# Mutating a two-helix minibinder against a bacterial helicase

A histidine, able both to form hydrogen bonds and to offer a flat ring to nonpolar neighbours, sits in a helix of an ATP-dependent helicase from Pseudomonadota. The surrounding surface, a mix of leucines and charged residues, was the site for a 65-residue minibinder.

Target sequence: MSRCQARPRGRREPHTVSLFDGPVPVIGLFRNEAEEAAAVGAWIAERLREGCAPDEVGILVRPQGEVARPRAAVKAAGAKGTEFDEKVEVVPGAVSISQMHLAKGLEFRAVAVMACDDEVLPLQERVESVTDEADLEEVYETERHLLYVACTRARDNLWVSGAGAGSEFLRDVTG

Starting binder: NRERRRRRLRRLQELFEEHDRLDEEFEEARRRGGGNPSEYRKALAKILKEIDKIFFELDAEAKAQ

Predicted structure:
Amino acid sequence: MSRCQARPRGRREPHTVSLFDGPVPVIGLFRNEAEEAAAVGAWIAERLREGCAPDEVGILVRPQGEVARPRAAVKAAGAKGTEFDEKVEVVPGAVSISQMHLAKGLEFRAVAVMACDDEVLPLQERVESVTDEADLEEVYETERHLLYVACTRARDNLWVSGAGAGSEFLRDVTG
Amino acid sequence: NRERRRRRLRRLQELFEEHDRLDEEFEEARRRGGGNPSEYRKALAKILKEIDKIFFELDAEAKAQ
């Protein structure tokens, strides 16, 4: 069911469905949030033109405080957005916006994971709240797992982006 | 409090693992032509509700520092 694992280059072009183990991510770092939102908006619009229904698209961020960025992207795409909670209810006709930790209950055709900035993922406040190396490792492991959960929600298309300096975790997606 | 934070993180890891086991059980049942989507969604909602609460508490504690 989950298909976040980035496929290495060298995958042969297939017309057959059996060759899709999971989507190869599009990864982008943008100079600022506005450029990221515009790029994601264009990416969303392309998915919709390809026949993806809006409710088959999910846009995920780590903290609630970054939700304005998916909102801007959905607006740039000319689509309706809806934000959802732990009930994991998809609204027909609307692109779903949520935090990474709530997404595991749903699968989308297309997922954009936004705001993968250096100080947003791992969440800097959590990193700064610990002083012990073992505690820090646990924060990193938990935050990295969230990215994995988010990426594995995509069935067909995966986008991962940040603004400015990118999260160190992006190496795990490109790898 | 470090101990409280460590207990929350440990619980969170347990919930991630429980979610993975739930998904595996559901997928296995589906392969055999069975599975109960309603039961799966109820169990999942309980796990996600606890995960959400834990993240809310962790994030709130970090901001208070």

Every structure and outcome here was computed, and nothing was measured. Each step mutated the parent, meaning the best design so far, and only a variant that outranked the parent replaced it.

## Step 1: L9T

L9T, in the binder's first helix, ranked higher and became the parent. The starting design could not be placed reliably on the target, whereas the variant settled with Thr9 against target Glu138. A small polar side chain may suit this acidic neighbour better than a bulky leucine.

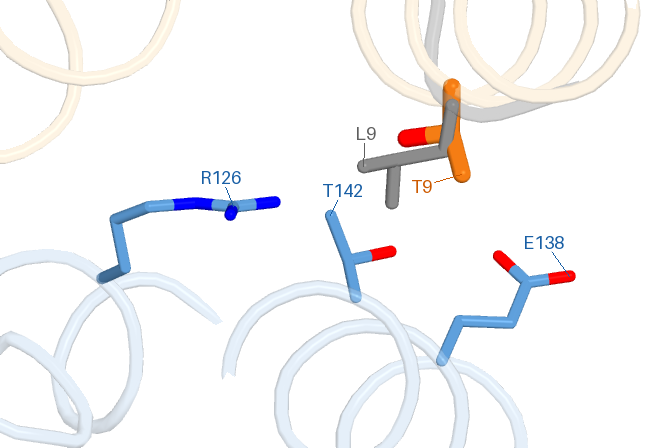
L9T with target Arg126, Glu138 and Thr142, showing the old side chain in gray, the new one in orange and the target's residues in blue. The close-ups each come from a single predicted structure, whose polar contacts are dashed; the text follows the consensus of the predictions, so the two can differ.

## Step 2: E27A

E27A, further along the first helix, was predicted to be harmful and was dropped. Binder Glu27 had been near target Glu107, so removing its charge might have eased a repulsion. Instead the binding arrangement became uncertain, which that contact does not explain.

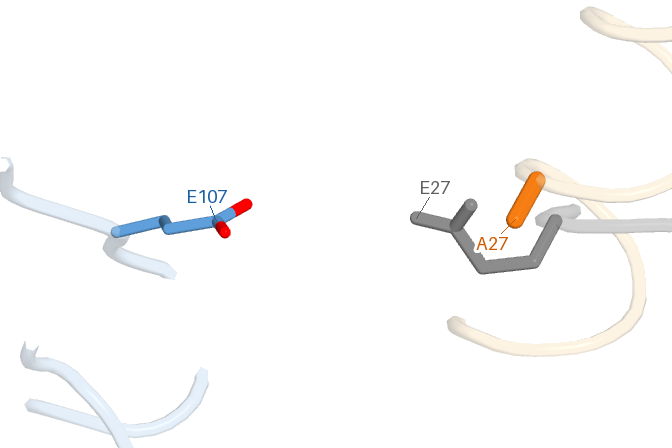
E27A beside target Glu107.

## Step 3: A62Q

A62Q, near the end of the second helix, came out far behind in the prediction. Binder Ala62 had rested against target Glu125 and Arg126, and the variant had no dependable placement. There was probably room for a methyl group here but too little for glutamine.

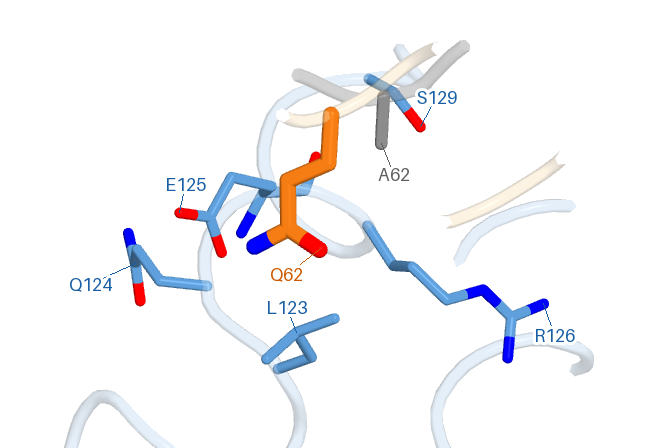
A62Q laid onto the parent's pose, near target Glu125, Arg126 and Ser129.

## Step 4: F16V/L48R/D52E

F16V/L48R/D52E was predicted to destabilize the complex severely. In the parent, Phe16 on the first helix touched target His145. On the second, Leu48 met target Val88 and Leu102, while Asp52 hydrogen-bonded to target His101, the histidine at the heart of the site.

The variant lacked a well-defined pose. It shrank an aromatic residue, charged a nonpolar one and lengthened a hydrogen-bonding one all at once, so this step could not assign blame.

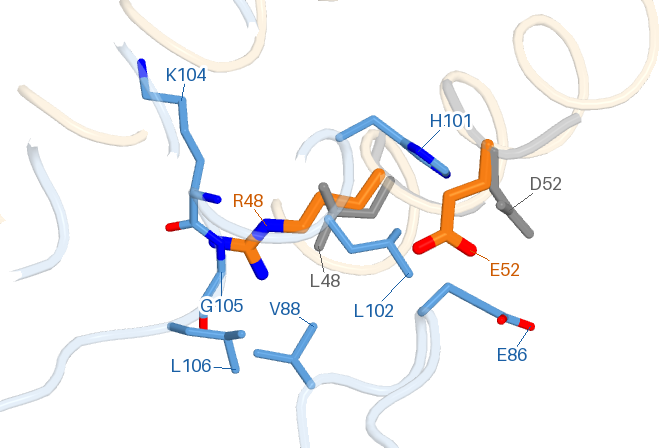
D52E and L48R laid onto the parent's pose, near target Glu86, Val88, His101 and Leu102.

## Step 5: D59F

With D59F in the second helix, the design ranked lower. Binder Asp59 had formed a salt bridge with target Arg62 and leaned on target Leu123. Phenylalanine might suit the leucine, but it cannot pair charges with the arginine, which may be why the model no longer settled on a placement.

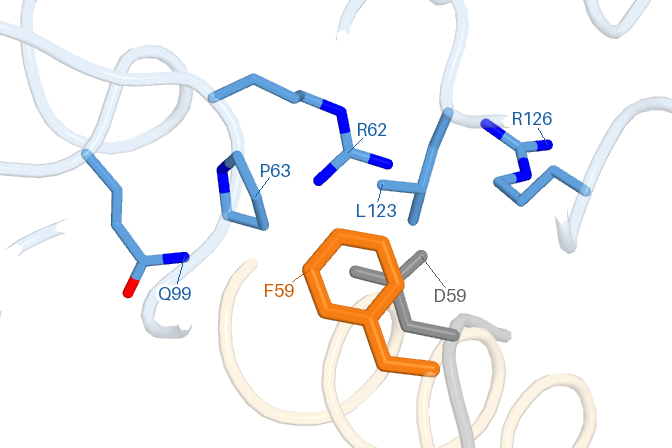
D59F laid onto the parent's pose, near target Arg62, Leu123 and Arg126.

## Step 6: I51L

I51L was predicted to impair binding. Ile51, on the binder's second helix, had lain against target His101, and with leucine the docking became unreliable. The two side chains have the same atoms but branch differently, suggesting that shape mattered beyond hydrophobicity.

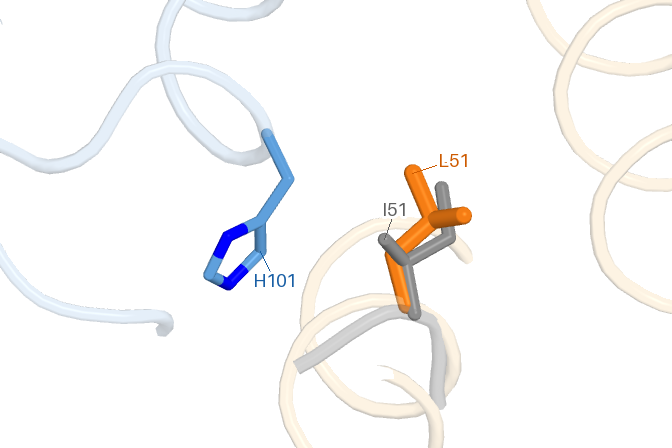
I51L beside target His101.

## Step 7: F16A

F16A ranked far below the parent. It removed the binder ring that had met target His145, and no convincing pose remained. A large side chain here probably helped seat the first helix, which also makes F16V a plausible contributor in step 4.

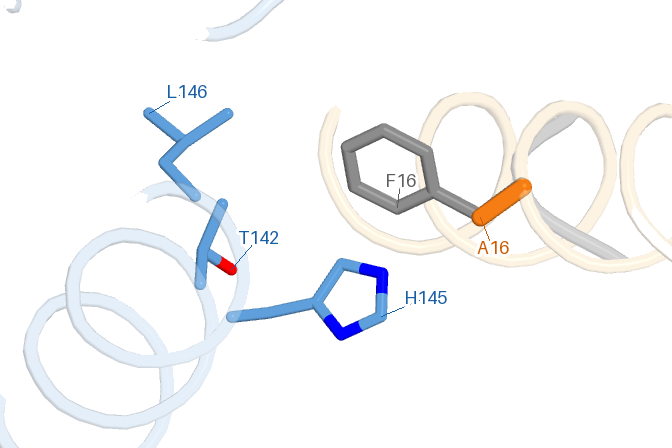
F16A laid onto the parent's pose, with target Thr142, His145 and Leu146.

## Step 8: F55M

F55M, in the second helix, was predicted to stabilize the complex greatly and joined L9T in the parent. Binder Phe55 had touched target Arg62, His101, Thr142 and Leu146. Met55 kept only His101 and Leu146, while binder Phe16 now reached target Leu146 as well.

A slimmer, flexible side chain may have let both helices settle more comfortably than the rigid ring allowed. Touching more neighbours does not always mean fitting better.

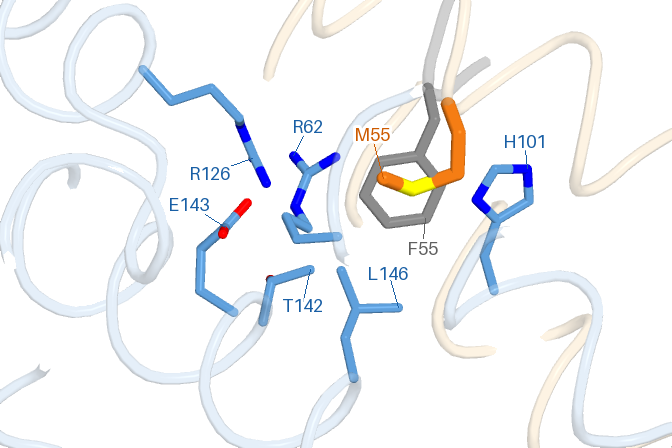
F55M among target Arg62, His101, Thr142 and Leu146.

## Step 9: L12I

The prediction put L12I far behind the new parent. Leu12, on the binder's first helix, only grazed target Thr142, as did isoleucine, so the contacts leave the loss unexplained. One possibility is that isoleucine, branched close to the backbone, sat less well in the helix.

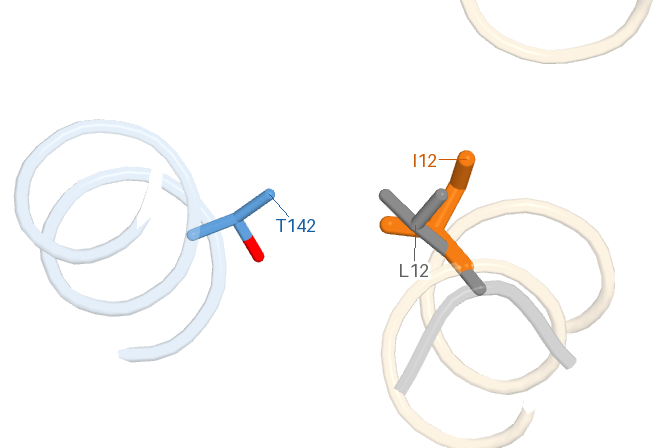
L12I beside target Thr142.

## Step 10: L48R

L48R alone was predicted to be harmless, ranking about level with the parent, and was not adopted. Like leucine, binder Arg48 lay against target Glu86 and Val88, and it added contact with target Leu102 and a hydrogen bond to the backbone of target Lys104.

Elsewhere, binder Asp52 gained contact with target Glu86, but binder Phe16 and Leu44 lost target Leu146 and Gly105, respectively. Gains and losses may have cancelled.

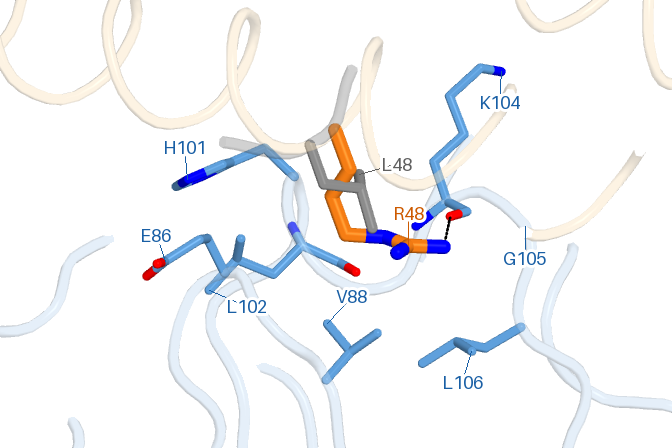
L48R with target Glu86, Val88, Leu102 and Lys104.

## Step 11: Q13L

Q13L, in the first helix, ranked lower and was set aside. Binder Gln13 had just brushed target Thr142, while leucine made fuller contact with it and with target Glu141. Nonpolar bulk against polar residues may carry a cost, but the contacts offer no clear explanation.

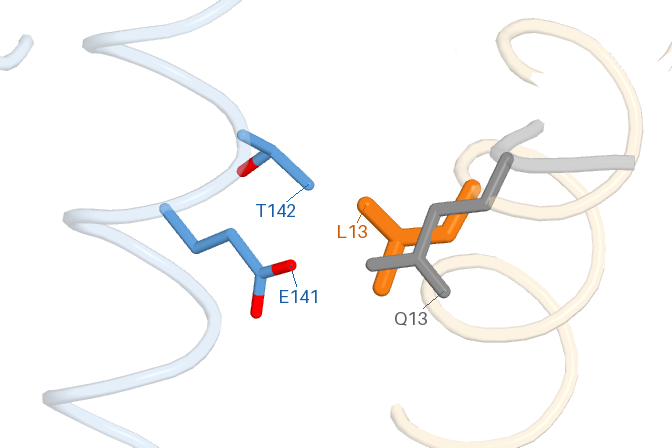
Q13L with target Glu141 and Thr142.

## Step 12: R2K/T9A/D59E

R2K/T9A/D59E made little difference in the prediction, so the parent stayed. Binder Arg2 had formed a salt bridge with target Asp135, whereas Lys2 only skimmed target Thr131 and Asp132. Ala9 still met target Glu138, and Glu59 preserved both the salt bridge to target Arg62 and the contact with target Leu123.

Keeping position 9 small and position 59 acidic may have been enough, although opposing effects could be hidden in the combination.

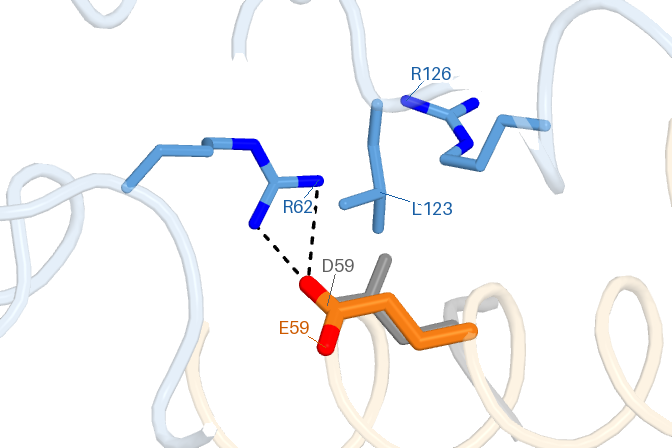
D59E with target Arg62, Leu123 and Arg126.

## Step 13: D52A

D52A was predicted to destabilize the complex. Binder Asp52 had hydrogen-bonded to target His101 and rested on target Leu102, despite the like charge of target Glu86 nearby. Alanine hardly reached any of them. The hydrogen bond and packing seemed to be worth more than relief from the repulsion.

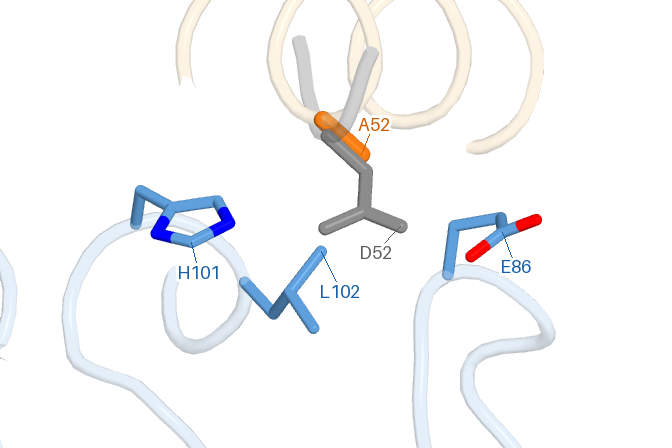
D52A with target Glu86, His101 and Leu102.

## Step 14: T9A/D20Q/D59Y

T9A/D20Q/D59Y was predicted to be very harmful. In the parent, Thr9 touched target Glu138, and Asp20 and Asp59 formed salt bridges with target Lys104 and Arg62, respectively. The variant could not be positioned with confidence.

Since T9A had been tolerated within step 12, losing an acid from each helix was the likelier cause, though their shares could not be separated.

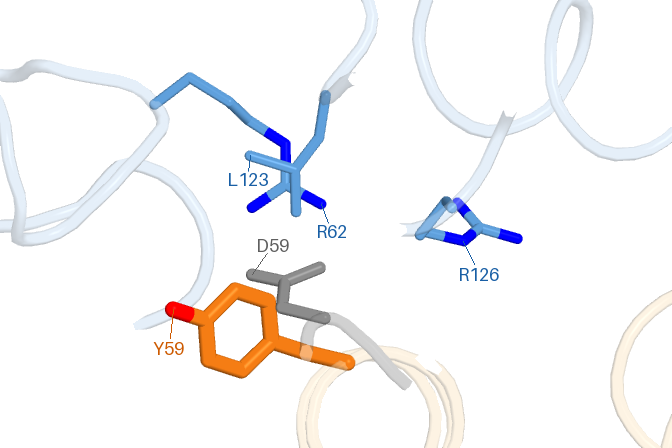
D59Y with target Arg62, Leu123 and Arg126.

## Step 15: R5M/Q13L/H19F

R5M/Q13L/H19F, all in the first helix, came out ahead in the prediction and was carried forward. Binder Arg5 had touched target Val130 and paired with target Asp135, whereas Met5 only grazed target Ser129. Leu13 spread across target Glu138, Glu141 and Thr142, and Phe19 lay against target Lys104 as histidine had.

The binder also shifted. Its Thr9 gained a hydrogen bond to target Arg126 and contact with target Val139, and its Arg6 traded a salt bridge with target Asp132 for packing against target Asp135. Binder Leu44 and Leu48 lost touch with target Gly105 and Val88, respectively.

Q13L had ranked lower alone, so its effect may depend on its companions or on the new pose. The gain belonged to the set as a whole.

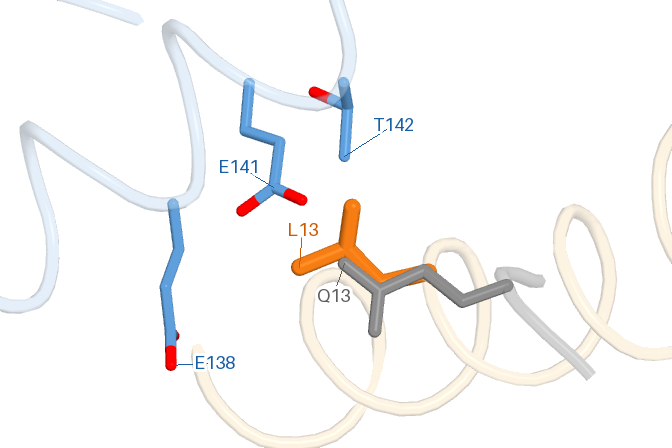
Q13L with target Glu138, Glu141 and Thr142.

## Step 16: R8K

R8K was predicted to improve binding and entered the parent. Neither side chain at this first-helix position made lasting contact with the target. Elsewhere, binder Met5, Phe19 and Leu58 settled against target Ser129, Gly105 and Arg126, respectively. The benefit was presumably indirect, by a route the contacts do not reveal.

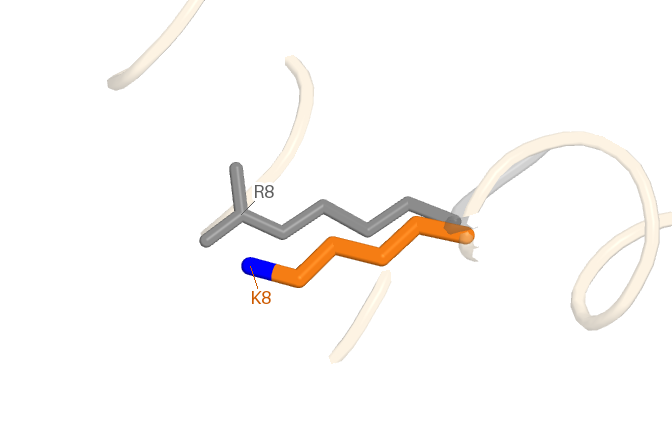
R8K, with no target residue close enough to be drawn.

## Step 17: L13M

L13M ranked lower, and leucine stayed. Binder Met13 kept target Thr142 and reached target His145, but gave up target Glu138 and Glu141. Although binder Asp59 gained contact with target Leu123, binder Phe16, Phe19 and Ile51 lost target Thr142, Gly105 and Lys104, respectively. The longer side chain may have disturbed packing along the interface.

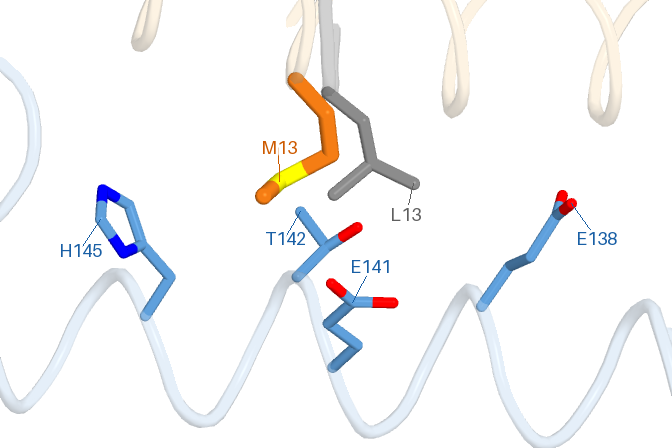
L13M with target Glu138, Glu141, Thr142 and His145.

## The resulting design

The best design came from step 16 and carried R5M/R8K/L9T/Q13L/H19F/F55M. It ranked far above the start and had a confidently predicted interface.

Final binder: NRERMRRKTRRLLELFEEFDRLDEEFEEARRRGGGNPSEYRKALAKILKEIDKIMFELDAEAKAQ

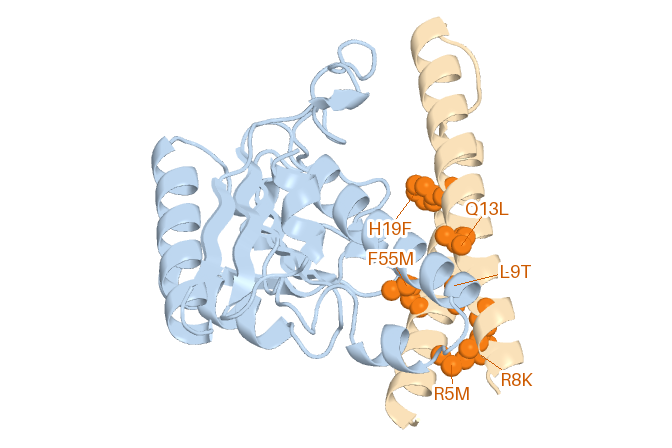
The final complex, with the target in pale blue, the binder in pale orange and the side chains that differ from the start as orange spheres.

## What this target wants from a binder

The predictions favored a closely fitted nonpolar core, with binder Ile51 and Met55 against target His101, and binder Phe16 against target Thr142, His145 and Leu146. Methionine fared much better than phenylalanine at position 55, while position 16 did best with its ring intact.

Around that core they favored acids on the binder: Asp52 to hydrogen-bond with target His101, aspartate or perhaps glutamate at 59 for target Arg62, and probably Asp20 for target Lys104, although it was never changed alone. Binder Glu27, which ended up against target Arg9, was also worth keeping.

Small side chains were preferred at binder positions 9 and 62, both near target Arg126. Binder Met5, Leu13 and Phe19 were favored as a group, and Lys8 was preferred without any steady contact of its own.

The predictions argued against adding bulk at position 62, shrinking Phe16, putting methionine at 13, or removing the acids at 27, 52 and 59, even where a like charge lay nearby. They also disfavored exchanging leucine and isoleucine at positions 12 and 51, however conservative those swaps appear.